How do you cover a greasy patch of helix when it is ringed with charges? This site on a putative PIN family toxin from Egibacter rhizosphaerae put leucines and valines beside arginines, a histidine and several acids, so a binder had to bury nonpolar surface while accommodating polar neighbors. All structures and outcomes here were computed rather than measured, and any statement about binding is a prediction from a modeled interface.

Target sequence: MTLRVVIDPNVLLSALIAPGGASDQAVRRIVVHATPIASPELLDRFVQRAREERFRRWFSVAGAEELAGQLAELAEVAEDAAHVPAVGVADPSDDYLVALARRRRADRLLTGDRGIHRALDGADDLRVVSPSDLLGEFPADADSRSEGA

Starting minibinder: PDEDFRLAVRLYAVYLENREEFSGASPREKRRILEENGIGPEDIERLKRYRERLAEDEEFALEAAAELAAPEPAALANFLQFFFFLSYILKNV

A model of the two together, with the target as the first chain:
Amino acid sequence: MTLRVVIDPNVLLSALIAPGGASDQAVRRIVVHATPIASPELLDRFVQRAREERFRRWFSVAGAEELAGQLAELAEVAEDAAHVPAVGVADPSDDYLVALARRRRADRLLTGDRGIHRALDGADDLRVVSPSDLLGEFPADADSRSEGA
Amino acid sequence: PDEDFRLAVRLYAVYLENREEFSGASPREKRRILEENGIGPEDIERLKRYRERLAEDEEFALEAAAELAAPEPAALANFLQFFFFLSYILKNV
Repeated sequence: MTLRVVIDPNVLLSALIAPGGASDQAVRRIVVHATPIASPELLDRFVQRAREERFRRWFSVAGAEELAGQLAELAEVAEDAAHVPAVGVADPSDDYLVALARRRRADRLLTGDRGIHRALDGADDLRVVSPSDLLGEFPADADSRSEGA
Repeated sequence: PDEDFRLAVRLYAVYLENREEFSGASPREKRRILEENGIGPEDIERLKRYRERLAEDEEFALEAAAELAAPEPAALANFLQFFFFLSYILKNV
């Protein structure tokens, strides 16, 4: 059974700026071993955040736009809901992300946002995970070290 | 540098030279374009294994990320962008 995962745009941005970090590792595992879920709003939020000047050191706007297009080709892309219920997170601009994950019955919502984690704590219909939590769900590749010994 | 890394960089060069043909191409059409440009079935299977290893072996992935830090004019500068490119271009191929 292949996990279906909604990826918070902030996790994608963290992955872009820190190769080898938990976000980068988690995103690469999802692309190979799981099914990303996306929507036009998710992709647009990613591109708009990627336009912030502080990111130019690590990637161009054009590169971020290309990555968004590639993610759209790799992901299960779904329409956003016309009505987005409030979830009780501190930042209502994140309600769309939870709505997407619930509407598409995602197995996981991957985010580091503590407000989302708290708002969905104890929910039975959606599991919110951090990048580190998600990595614990994929077996460590112990076989890779035996070649060097 | 790693031979699979060099093959992936060559794949990216082929993609850039043929961007219009790749746009909207089916997996079969992608494979044909690759073969016409010297990336044959054995190379494609090597690239698929390389991509999986980049996701599963973190030390190996970090070595590839370090090699990207010495960019070619047409090279992808960002490791996650490099990985997404590989995943996109090899999908169902």

Each design was built on the best so far, the incumbent, and compared with it. Swaps always refer to binder residues.

## Design 1: position 56

This design put aspartate in place of Glu56, a helix 3 residue that hydrogen-bonded to the target's His33 and rested against it. Computed binding was about unchanged, and the starting design stayed the incumbent. The shorter acid kept the His33 contacts and added a salt bridge to target Arg29. Exposed ion pairs compete with water, which may explain why this one brought no clear gain.

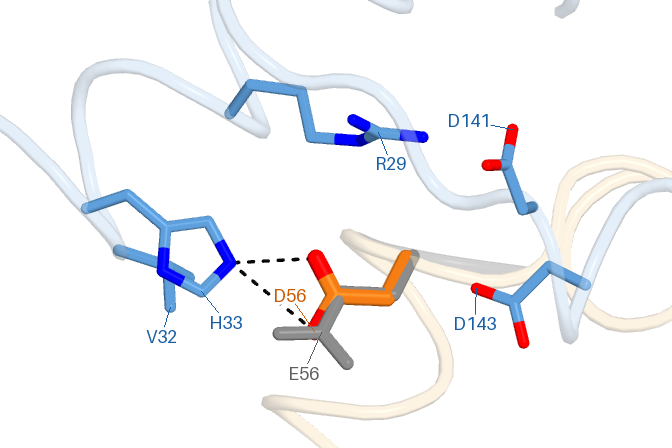
Aspartate in place of Glu56 near target Arg29 and His33, with the old side chain gray, the new one orange and target residues blue. Only one of the repeated predictions is pictured each time, with dashes for its possible hydrogen bonds; the discussion ignores those that don't recur across predictions.

## Design 2: position 52

Next came valine in place of Glu52, also on helix 3, which had no steady contact with the target. Computed binding went up, and this became the incumbent. The valine only grazed target Val32, though it sat more firmly against it in later models. A nonpolar neighbor probably suited that exposed valine better than a carboxylate did.

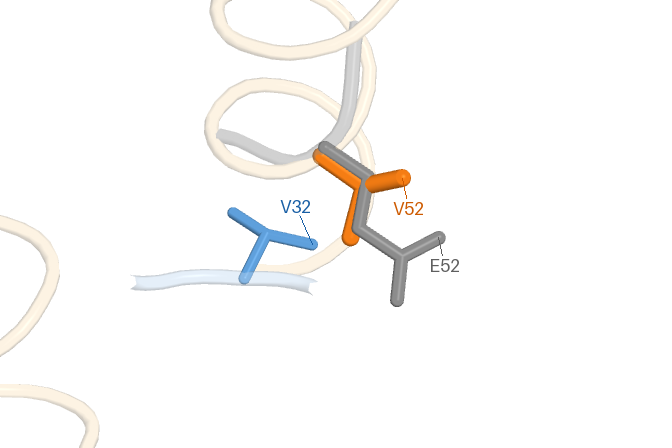
Valine in place of Glu52, with target Val32.

## Design 3: positions 55, 62, 84 and 87

The swaps were lysine in place of Ala55, phenylalanine in place of Leu62, glutamine in place of Phe84 and asparagine in place of Ser87. On the target, Ala55 had lain against Arg28 and Val32, Leu62 had brushed Pro19 and Gly20, and Ser87 had touched Leu74. Phe84 had nestled among Val27, Val31, Leu67, Leu71 and Leu74.

The calculation strongly disfavored the set and found no reliable binding arrangement. A polar amide in that greasy hollow was an obvious suspect, as was a lysine beside arginines, but neither was tested alone.

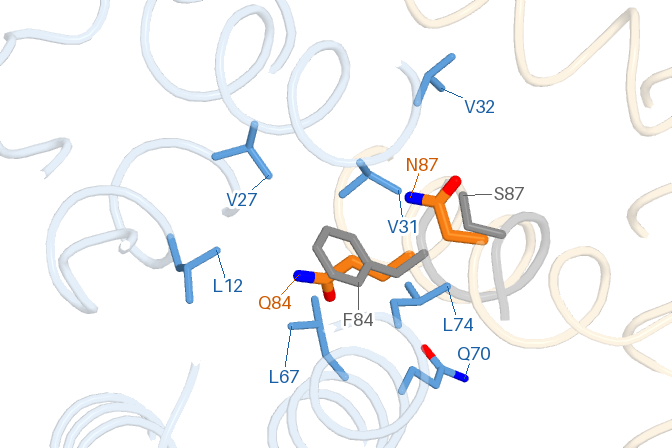
Glutamine in place of Phe84 and asparagine in place of Ser87, overlaid on the earlier pose near target Val27, Val31, Leu67 and Leu74.

## Design 4: position 54

Here the swap was tyrosine in place of Leu54, on helix 3, whose backbone hydrogen-bonded to target Arg28. Computed binding went down sharply. The backbone bond survived and the binder's Ala55 gained one to Arg28, while its Glu56 stopped resting on target His33. Those shifts hardly explained so large a drop; perhaps the ring disturbed the binder's own packing.

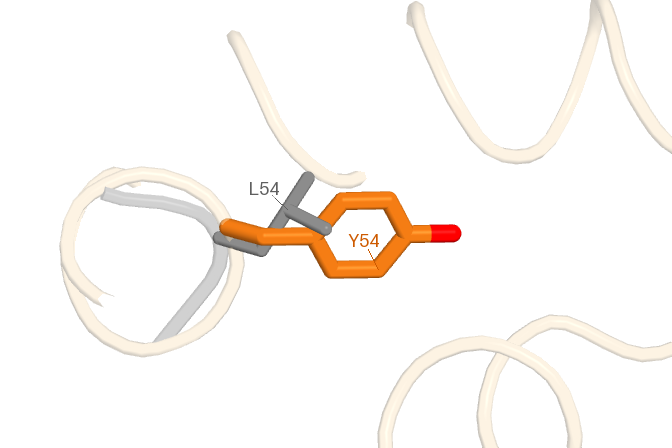
Tyrosine in place of Leu54, with no target residue near enough to draw.

## Design 5: position 87

Isoleucine went in place of Ser87, the small helix 5 residue against target Leu74. The swap was computed to be highly unfavorable. Isoleucine reached target Val31 as well as Leu74, but the binder's Tyr15 lost its hydrogen bond to target Glu66. A branched side chain may have been too bulky here, shifting the binder even as it touched more nonpolar surface.

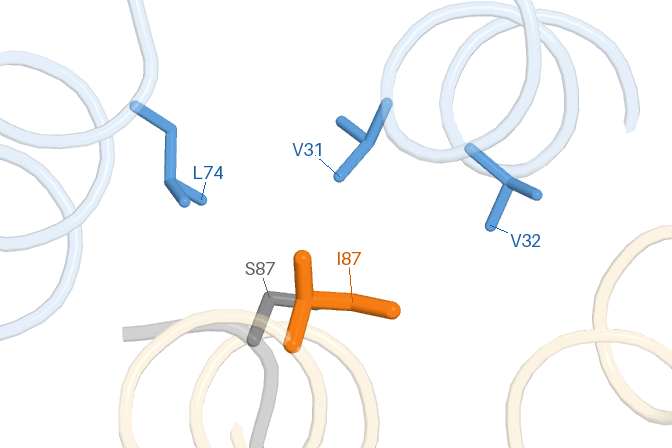
Isoleucine in place of Ser87, with target Val31, Val32 and Leu74.

## Design 6: positions 56, 79, 80 and 84

This design combined arginine in place of Glu56, serine in place of Phe79, histidine in place of Leu80 and methionine in place of Phe84. Glu56 had engaged target His33. On helix 5, Phe79 had covered target Pro19 and Arg28, Leu80 had met Ala15, Leu16 and Leu67, and Phe84 had filled its hollow.

Computed binding went down. Arg56 formed a salt bridge with Asp141 in the target's tail, while Ser79 and His80 hydrogen-bonded to target Arg28 and Asp24, respectively. Met84 retained only Val31 and Leu67 from the hollow. The new polar contacts apparently failed to repay the lost nonpolar packing.

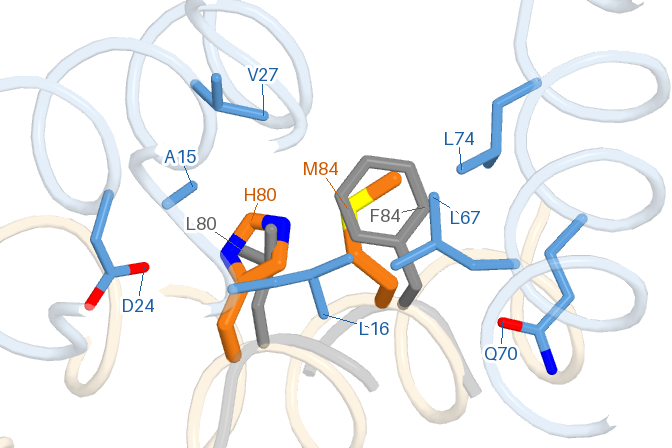
Histidine in place of Leu80 and methionine in place of Phe84, near target Leu16, Asp24, Val27 and Leu67.

## Design 7: positions 21, 56, 58 and 81

The swaps were arginine in place of Glu21, aspartate in place of Glu56, proline in place of Glu58 and glutamate in place of Gln81. Glu21 had no steady partner, and Glu56 engaged target His33. Glu58, on helix 4, touched target Gln25 and paired with Arg28, but also sat near the like-charged Asp24. Gln81 lay against target Leu16 and Gly63, hydrogen-bonding to the latter's backbone.

The calculation favored this combination, and all four swaps passed into the new incumbent. Arg21 made no steady contact, Asp56 bridged to target Arg29, and Glu81 kept the packing without the hydrogen bond. Pro58 still touched Gln25, shedding both the salt bridge and the repulsion. Relief of that repulsion could have helped, but only Asp56 had been tried alone, to no clear effect.

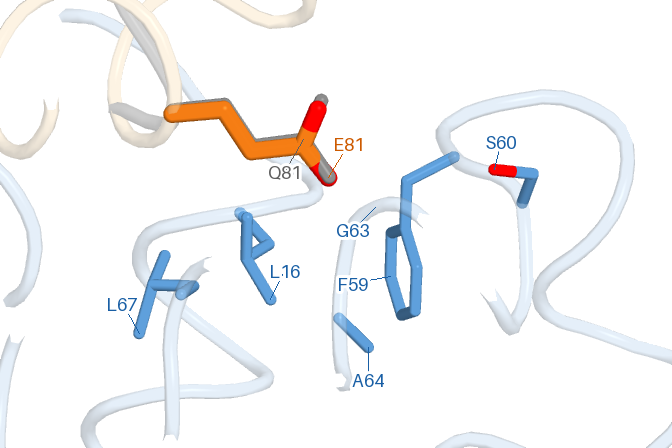
Glutamate in place of Gln81, near target Leu16, Gly63 and Leu67.

## Design 8: position 52

Alanine was tried in place of Val52, which by now rested on target Val32. Computed binding fell steeply. Alanine made no steady contact, presumably because a methyl group could not span the gap. Together with design 2, this suggested that the position needed both nonpolar character and enough reach.

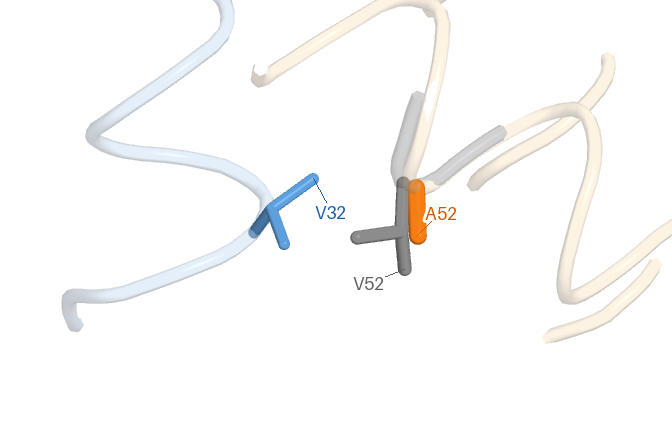
Alanine in place of Val52, with target Val32.

## Design 9: position 68

This design had isoleucine in place of Leu68, a helix 4 residue without a steady target contact. The calculation was essentially indifferent, so leucine stayed. Isoleucine found no partner either, as suited a conservative swap away from the interface. The binder's Tyr15 stopped packing against target Glu66 at no evident cost.

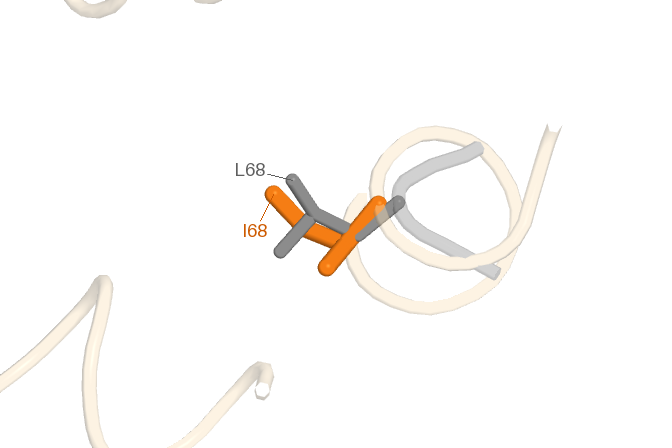
Isoleucine in place of Leu68, with no target residue within drawing range.

## Design 10: positions 19, 79, 81 and 91

Phenylalanine went in place of Arg19, tyrosine in place of Phe79, serine in place of Glu81 and tyrosine in place of Lys91. On the target, Arg19 had formed a salt bridge with Glu66, Phe79 had covered Pro19 and Arg28, Glu81 had met Leu16 and Gly63, and Lys91 had leaned on Leu74.

The set was computed to be very unfavorable. Phe19 and Tyr91 had no steady partners, and Tyr79 and Ser81 only skimmed the surface. The binder also lost Tyr15's hold on Glu66 and Asn78's hydrogen bond to the Leu16 backbone. The loosening was widespread and could not be pinned on one swap.

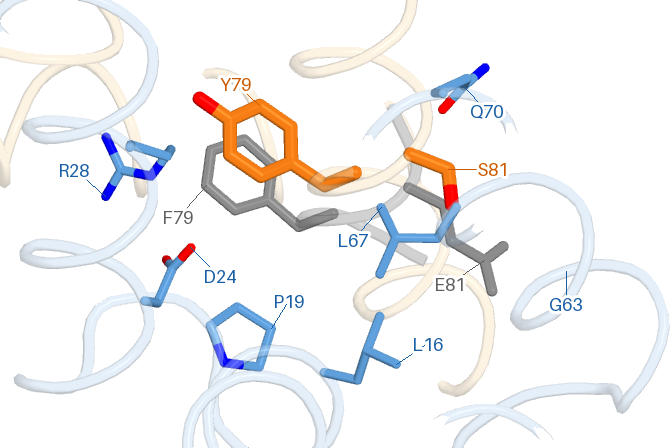
Serine in place of Glu81 and tyrosine in place of Phe79, near target Leu16, Pro19, Arg28 and Gly63.

## Design 11: positions 19, 80, 85 and 91

This one carried isoleucine in place of Arg19, methionine in place of Leu80, isoleucine in place of Phe85 and serine in place of Lys91. Arg19 had paired with target Glu66, Leu80 had sat among Ala15, Leu16 and Leu67, Phe85 had grazed Gln70, and Lys91 had touched Leu74.

It was heavily disfavored by the calculation, which produced no trustworthy complex. Isoleucine could not supply arginine's charge, and methionine may have fitted less snugly than leucine, but the cause remained unresolved.

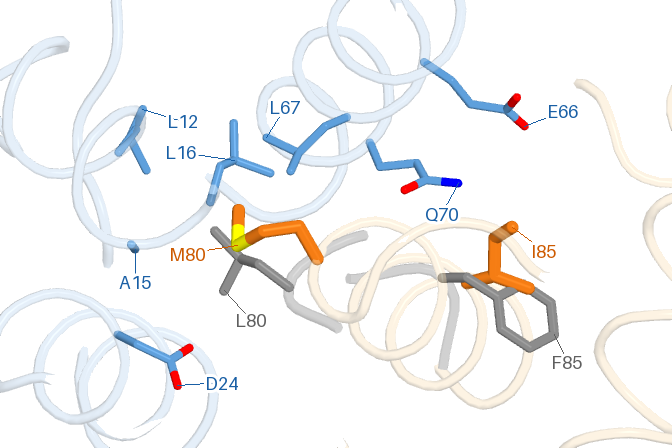
Methionine in place of Leu80 and isoleucine in place of Phe85, overlaid on the earlier pose near target Ala15, Leu16, Leu67 and Gln70.

## Design 12: position 51

The swap was leucine in place of Arg51, on helix 3, which lightly touched target Val31 and Val32. Computed binding held roughly level, and the incumbent remained. Leu51 settled onto Val32 while the binder's Val52 came off it, so one nonpolar contact seemed simply to replace another.

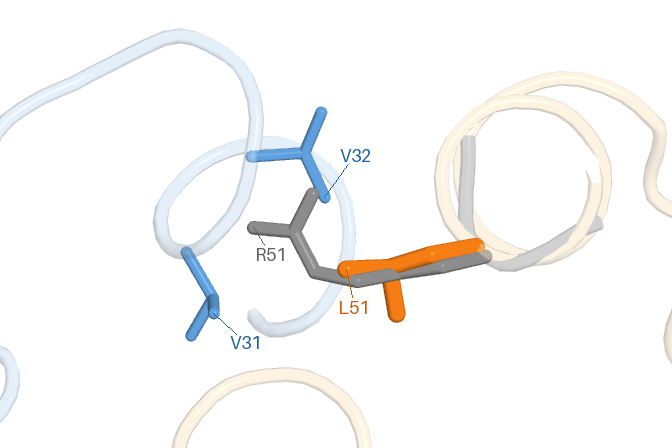
Leucine in place of Arg51, with target Val31 and Val32.

## Design 13: positions 52, 62, 83 and 92

Arginine went in place of Val52, alanine in place of Leu62, aspartate in place of Phe83 and aspartate in place of Asn92. Val52 had rested on target Val32, Leu62 on Gly20, and Phe83 on Arg28, Val31 and Val32; Asn92 had no steady contact.

Computed binding dropped a long way, and no dependable pose emerged. Two nonpolar partners of Val32 had become charged, which plausibly made that patch costly to bury, although the other swaps may have contributed.

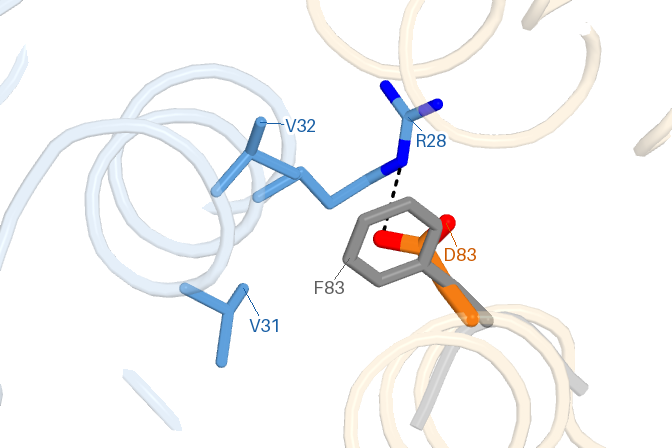
Aspartate in place of Phe83, with target Arg28, Val31 and Val32.

## Design 14: position 1

Serine was put in place of Pro1, at the binder's N-terminus, which had no steady target contact. The calculation showed little difference, and proline was kept. Serine also stayed clear of the target, so it probably had little to influence.

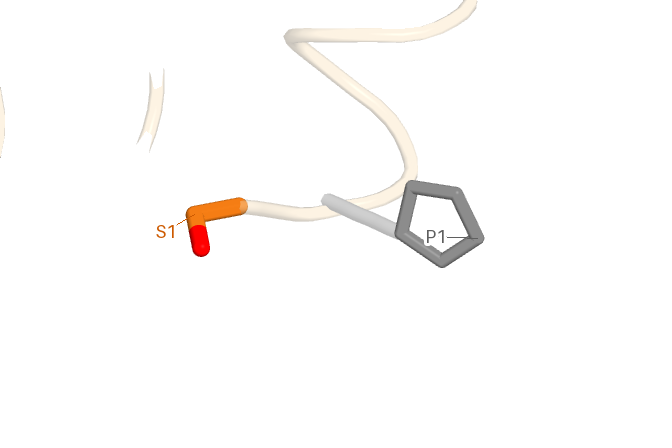
Serine in place of Pro1, with the old binder overlaid on the new pose and no target residue close enough to draw.

## Design 15: positions 55, 56, 81 and 88

The swaps were aspartate in place of Ala55, tryptophan in place of Asp56, serine in place of Glu81 and methionine in place of Tyr88. On the target, Ala55 had fitted against Arg28, Arg29 and Val32, Asp56 had engaged Arg29 and His33, Glu81 had met Leu16 and Gly63, and Tyr88 had covered Gln70 and Glu73.

The combination was computed to be strongly unfavorable. Asp55 took over the polar bonds to Arg29 and His33, while Trp56 merely brushed the target's tail. Ser81 hydrogen-bonded to Gln70, and Met88 added contact with Leu74. However, neither position 52 nor 55 still covered Val32, and the binder's Tyr15 left Glu66. Those losses likely outweighed the gains.

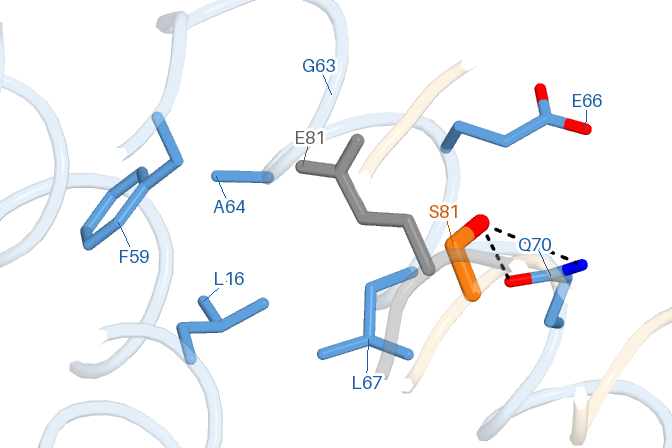
Serine in place of Glu81, near target Leu16, Gly63 and Gln70.

## Design 16: positions 19, 62, 80 and 85

This design had methionine in place of Arg19, methionine in place of Leu62, glutamate in place of Leu80 and asparagine in place of Phe85. Their predecessors had, respectively, paired with target Glu66, touched Gly20, packed among Ala15, Leu16 and Leu67, and skimmed Gln70.

Computed binding went far down, with no credible docked arrangement. Burying an acid among leucines and near target Asp24 would be expected to cost heavily, though the removal of Arg19 confounded that reading.

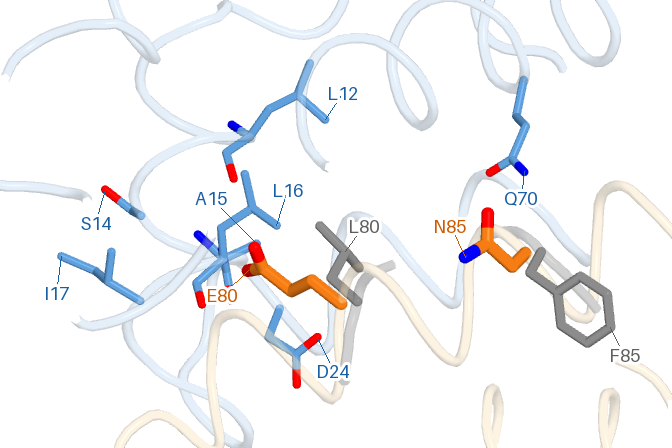
Glutamate in place of Leu80 and asparagine in place of Phe85, overlaid on the earlier pose near target Ala15, Leu16, Asp24 and Gln70.

## What the predictions favored

The best overall was design 7, which carried Arg21, Val52, Asp56, Pro58 and Glu81. Its interface was modeled with confidence, and its computed binding exceeded that of the start.

Its sequence: PDEDFRLAVRLYAVYLENRERFSGASPREKRRILEENGIGPEDIERLKRYRVRLADDPEFALEAAAELAAPEPAALANFLEFFFFLSYILKNV

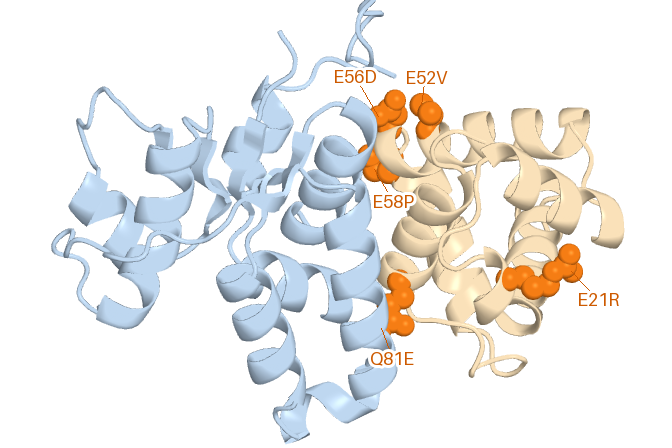
The whole final complex, with the target pale blue, the binder pale orange and side chains that differ from the start as orange spheres.

The predictions favored a nonpolar core on binder helix 5: Phe79 over target Pro19 and Arg28, Leu80 against Ala15, Leu16 and Leu67, Phe83 over Val31 and Val32, and Phe84 in the leucine and valine hollow. These were only ever changed in groups, so their individual weights remained uncertain. Single swaps gave firmer support for valine at 52 to reach target Val32, leucine over tyrosine at 54, and a small side chain at 87.

At the rim, the favored binder presented Tyr15 and Arg19 to target Glu66, and an acid of either length at 56 to the Arg29 and His33 edge. It kept alanine at 55 and had no acid at 58 beside target Asp24. The things to avoid, by these calculations, were polar or charged groups in the core, extra bulk at 54 or 87, and giving up nonpolar packing for new hydrogen bonds or salt bridges.